Designing a minibinder against archaeal GTP-dependent dephospho-CoA kinase

Target sequence: MKLPEEARQYLKEPLGKLFESTQSGIDYSKKSEFKRLVTVGDVVTAEFLRAGIEPDVAVVDYSIMRASADEDTKKAIENFSASSVRVKNPAGQITEELEEALKAVTPPLKIIIEGEEDLATLPAVLSAPLGSAVIYGQPDQGMVIVEVTEEKKREFEELLELFERE

Starting binder sequence: NKEEEKEYKERYKEFSKLLRKVRKLIKTITNEEDVRELVMEVLEEMRKKGFSIREIKLVIVLLKLSFPKYGSLLDEVLEEFIYEYKRQ

In silico complex, binder last:
Amino acid sequence: MKLPEEARQYLKEPLGKLFESTQSGIDYSKKSEFKRLVTVGDVVTAEFLRAGIEPDVAVVDYSIMRASADEDTKKAIENFSASSVRVKNPAGQITEELEEALKAVTPPLKIIIEGEEDLATLPAVLSAPLGSAVIYGQPDQGMVIVEVTEEKKREFEELLELFERE
Amino acid sequence: NKEEEKEYKERYKEFSKLLRKVRKLIKTITNEEDVRELVMEVLEEMRKKGFSIREIKLVIVLLKLSFPKYGSLLDEVLEEFIYEYKRQ
């Protein structure tokens, strides 16, 4: 699936509950006892790991595994003992490879994106079991938690339909 | 092309500003009818400013994500707005 360029701008709006601090989002996650915890993004994944919370699925970008990444974040993700798969996901796309990786999870799993992970929240929500949480970072605003319900899945399907071209 | 990209970015800035203002206002409203009136006015303003039907539908979806308790209300407002729009 390839999304129009304008979709990337509109998807910068929070798609779930916004927590202004990482700590408040972590505290909320501890109390909520989600059936499955999915983190999308290197920083969010590392913050949860450093807080002693291991996600069931961590979607991380290959660029953090390179020299330019924050060392503490890189160490936290590297020390996370989980199976890993590499997935190609070019900018502006949601590839079948990414969708299949998110459907066939045996936790804990690291999905290492070659490309861009910023659209991964969408297929992660659509594929996750009810009662899961999908957590991602919102630049300059904090952390967003999407609690996966039937209604949330329908709304995410509506989003994708609105961005599909004829 | 670069000119279309510029116009799109300016349109997004206006859209984002509107959406933030609307979310703030809905948080302060306790009366369901006042929410209905606000959202209908927002959709009409968007139409007057040249926003597409797609963008109008998108505002509704984003508001449903922010305010689940108003989901049915927001669907009703959108259906009414689209019905009136298509009759012209």

All structures and outcomes here were predicted computationally, and none has been tested by experiment.

Variant 1. The substitution L65->I, in the binder's third helix, improved the modelled interface. Leucine had packed against target L15, K152, E155 and F156, whereas isoleucine kept only L15 and E155. These contacts did not explain the gain, but I65 entered the parent sequence.

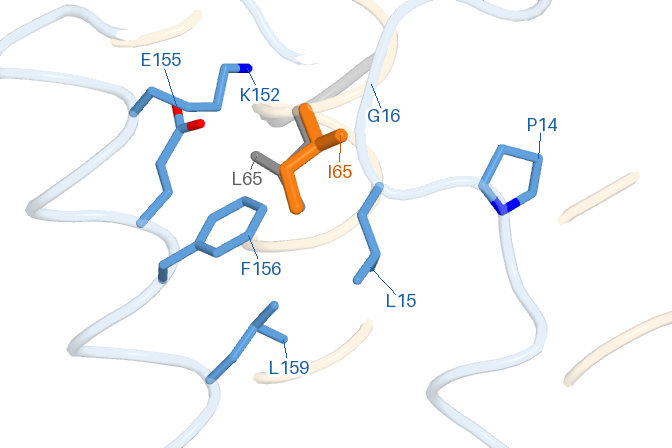
L65->I near target L15, K152, E155 and F156, with the old side chain gray, the new one orange and target residues blue. Here and below, any dashes link polar atoms that lie close in one sampled model; only those that persist from model to model count as bonds in the text.

Variant 2. Y8->K, in the first helix, left the score about level. The tyrosine had rested on target E6, but lysine found no lasting partner despite its complementary charge. Binder R54 gained a salt bridge to E6, while binder Y12 lost its hydrogen bond to target E13. The parent kept Y8.

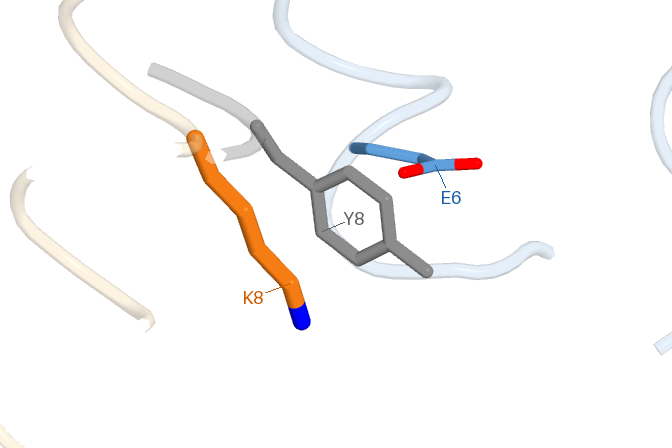
Y8->K beside target E6.

Variant 3. S72->A, in the fourth helix, made little difference and was not adopted. Neither side chain made steady contact with the target, so removing the hydroxyl probably cost nothing.

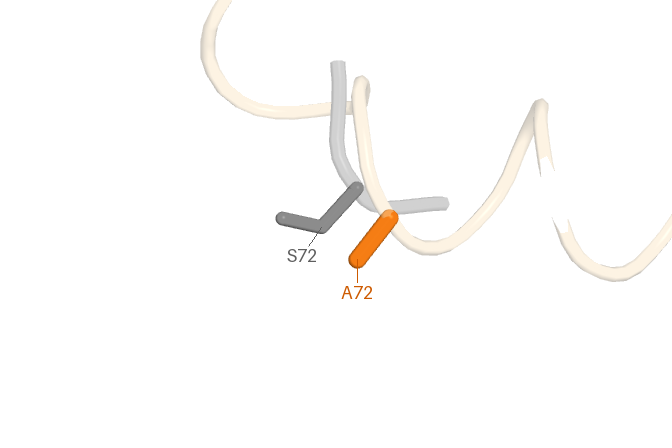
S72->A, with no target residue near enough to draw.

Variant 4. R23->F in the first helix, together with I65->K, was far inferior by the score. No reliable binding arrangement was predicted. Phenylalanine could not replace arginine's salt bridge to target E13, and lysine put a charge where isoleucine had packed against target L15. Either could have been responsible, and both were discarded.

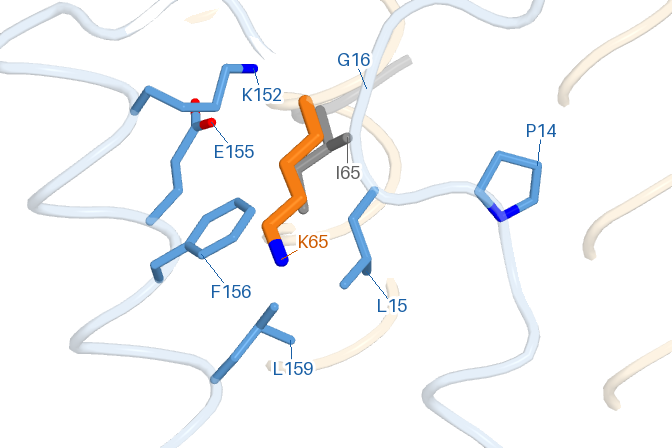
I65->K overlaid on the parent's pose, near target L15, K152, E155 and F156.

Variant 5. With I65->V, the modelled interface deteriorated, and the binder's placement became uncertain. Valine is hydrophobic but one carbon smaller, so it may have been too short to pack well against target L15 and E155. Isoleucine stayed.

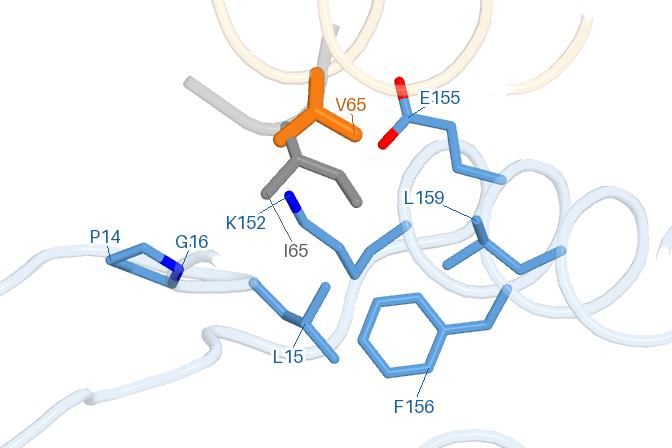
I65->V near target L15, E155 and F156.

Variant 6. K57->F and V61->Y, both in the third helix, made the modelled interface deteriorate sharply. In the parent, K57 lay against target L162 and V61 against target E158 and L159, but the variant could not be placed with confidence. Two aromatic rings may have been too bulky against this target helix, although their effects were not separated. Neither was kept.

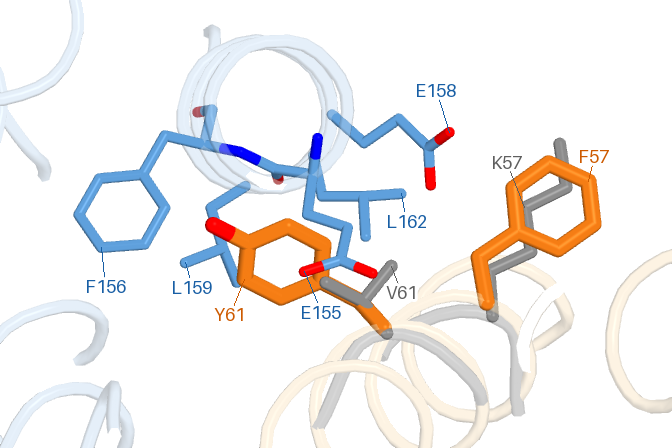
K57->F and V61->Y overlaid on the parent's pose, near target E158, L159 and L162.

Variant 7. K64->H, also in the third helix, was inferior to the parent and was dropped. Lysine had packed along target E155 and formed a salt bridge with target E158, while the histidine variant had no dependable docked structure. Being shorter and mostly uncharged, histidine was probably a poor partner for these glutamates.

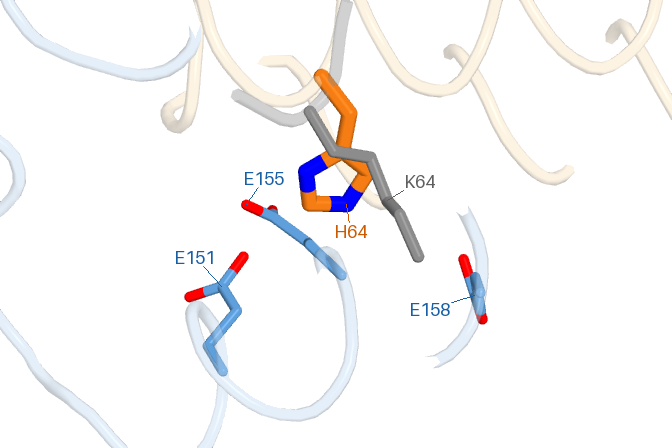
K64->H near target E151, E155 and E158.

Variant 8. E37->K, in the second helix, scored much like the parent, which retained E37. Neither residue engaged the target, which likely explains why even a charge reversal was tolerated.

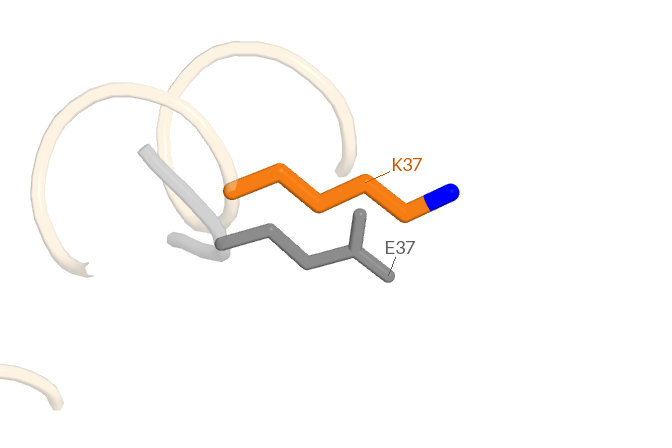
E37->K, with no target residue within drawing range.

Variant 9. S66->Q, in the third helix, proved superior by the score. Serine had made no steady target contact, whereas the longer glutamine hydrogen-bonded to the backbone of target P14. Its amide plausibly helped anchor the binder to this loop. The salt bridge between binder R54 and target E6 also appeared. Q66 joined the parent sequence.

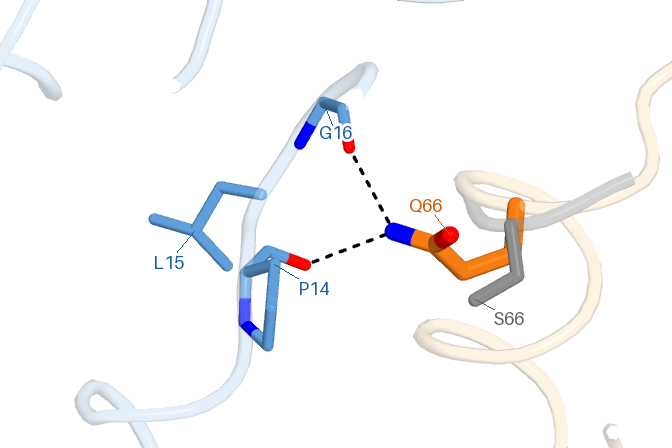
Close-up of S66->Q beside target P14, L15 and G16.

Variant 10. Y12->F, in the first helix, caused the modelled interface to deteriorate. The ring still packed on target Q9 and Y10, but without a hydroxyl it could not hydrogen-bond to target E13. Binder S16 also lost its bond to E13, although binder R54 gained one to the backbone of target L162. Leaving the glutamate with fewer polar partners was the likely cost, and Y12 remained.

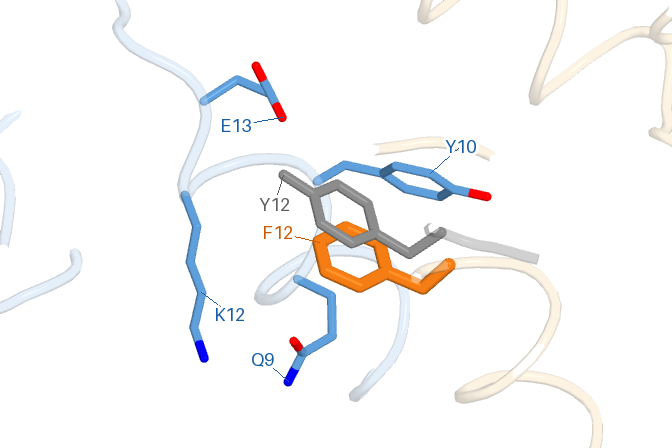
Y12->F near target Q9, Y10 and E13.

Variant 11. E55->D, in the third helix, improved the modelled interface and was carried forward. Glutamate had packed on target Y10 and hydrogen-bonded to it, while the shorter aspartate hardly reached it. The contacts gave no clear reason for the gain, but they suggested that this hydrogen bond was dispensable.

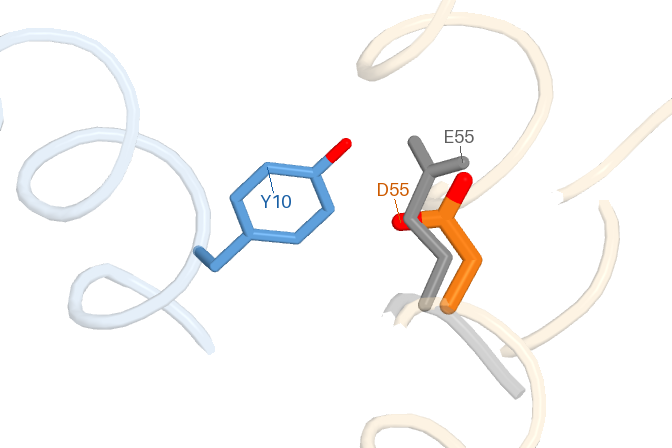
E55->D beside target Y10.

Variant 12. S16->H in the first helix, combined with I65->L, was superior to the parent. Histidine preserved serine's hydrogen bond to target E13. Isoleucine had by then been packing on target L15, E155 and F156, with a backbone hydrogen bond to K152, and leucine packed on all four. Binder K27 and K64 gained salt bridges to target E20 and E155, respectively, and binder Q66 settled against target P14. Both substitutions were kept. Neither could be credited alone, particularly as isoleucine had outscored leucine in variant 1.

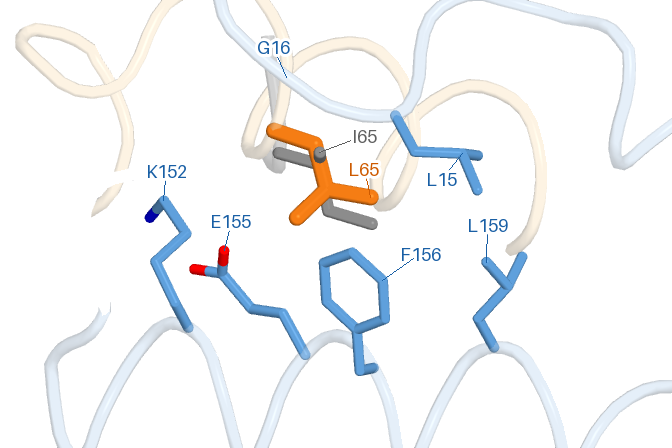
I65->L near target L15, K152, E155 and F156.

Variant 13. Y12->F, made in the updated parent, was again inferior by the score. Phenylalanine packed on target E6, Q9 and Y10 but gave up tyrosine's hydrogen bonds to E13 and the Q9 backbone, along with its packing on E13. Binder Y8 also lost contact with target E5 and Q9. New hydrogen bonds from binder H16 to the Q9 backbone and from binder D55 to target Y10 apparently did not compensate. The repeat suggested that the hydroxyl mattered, and Y12 was retained.

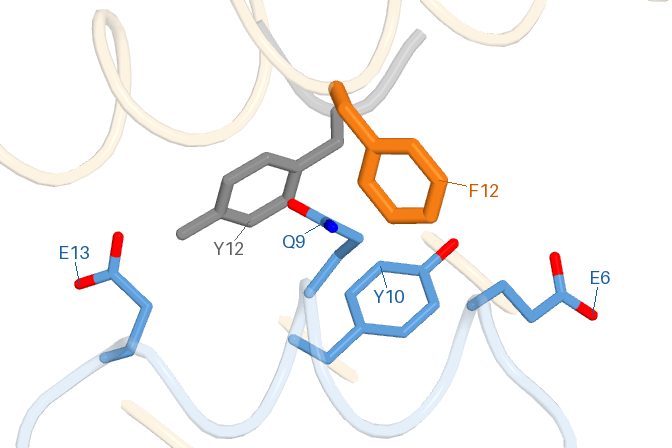
Y12->F near target E6, Q9, Y10 and E13.

Variant 14. Y8->L left the modelled interface about as good as before. Tyrosine had packed on target E5, E6 and Q9, and leucine held none of these contacts. Binder D55 came near the like-charged target E6, while binder D75 moved away from target E151. As in variant 2, binder Y12 lost its bond to target E13 without a penalty, so that bond alone probably did not explain the preference for tyrosine at position 12. The parent kept Y8.

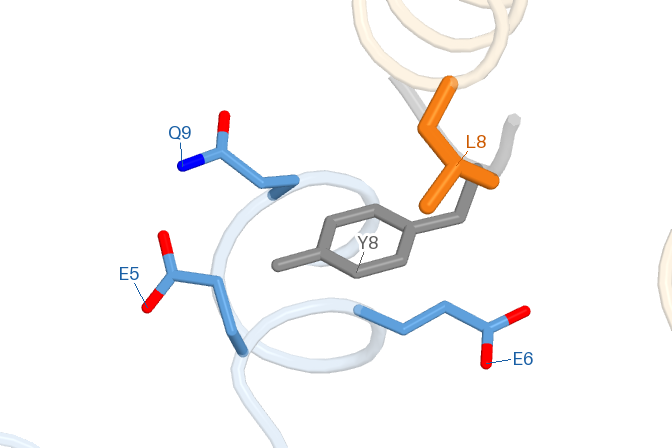
Y8->L beside target E5, E6 and Q9.

Variant 15. K64->G made the modelled interface deteriorate severely, leaving no trustworthy model of the complex. Glycine removed the side chain that had packed on target E155 and formed a salt bridge with it, and may also have destabilized the binder's helix. As with histidine, the result pointed to a need for a long, positive side chain. K64 stayed.

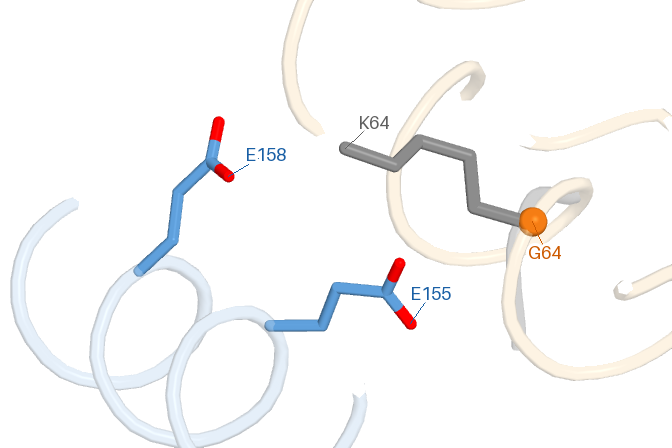
K64->G overlaid on the parent's pose, near target E155 and E158.

The best design overall was variant 12, which was far superior to the start by the score and had a confidently predicted interface. It carried S16->H, E55->D and S66->Q, with position 65 back at leucine.

Final binder sequence: NKEEEKEYKERYKEFHKLLRKVRKLIKTITNEEDVRELVMEVLEEMRKKGFSIRDIKLVIVLLKLQFPKYGSLLDEVLEEFIYEYKRQ

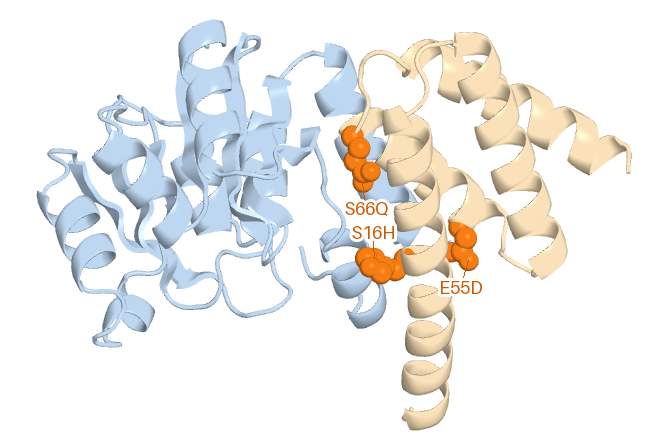
The final complex, with the target pale blue, the binder pale orange and side chains that differ from the start as orange spheres.

The predictions favored a binder that met this target with its first and third helices. On the third, L58, V61 and L65 covered the hydrophobic surface formed by target Y10, L15, F156, L159, L162 and F163. Position 65 suited leucine or isoleucine, position 64 a lysine facing target E155 and E158, and position 66 a glutamine reaching the target P14 backbone. Aspartate was preferred to glutamate at 55. On the first helix, Y12, H16 and R23 supplied polar partners for target E13, and K27 paired with target E20. Binder positions 8, 37 and 72 tolerated the substitutions tried. The predictions argued against removing the Y12 hydroxyl, replacing K64 with histidine or glycine, and shrinking position 65 to valine. They also disfavored aromatic residues at 57 and 61, and F23 with K65, although these were tested only as pairs.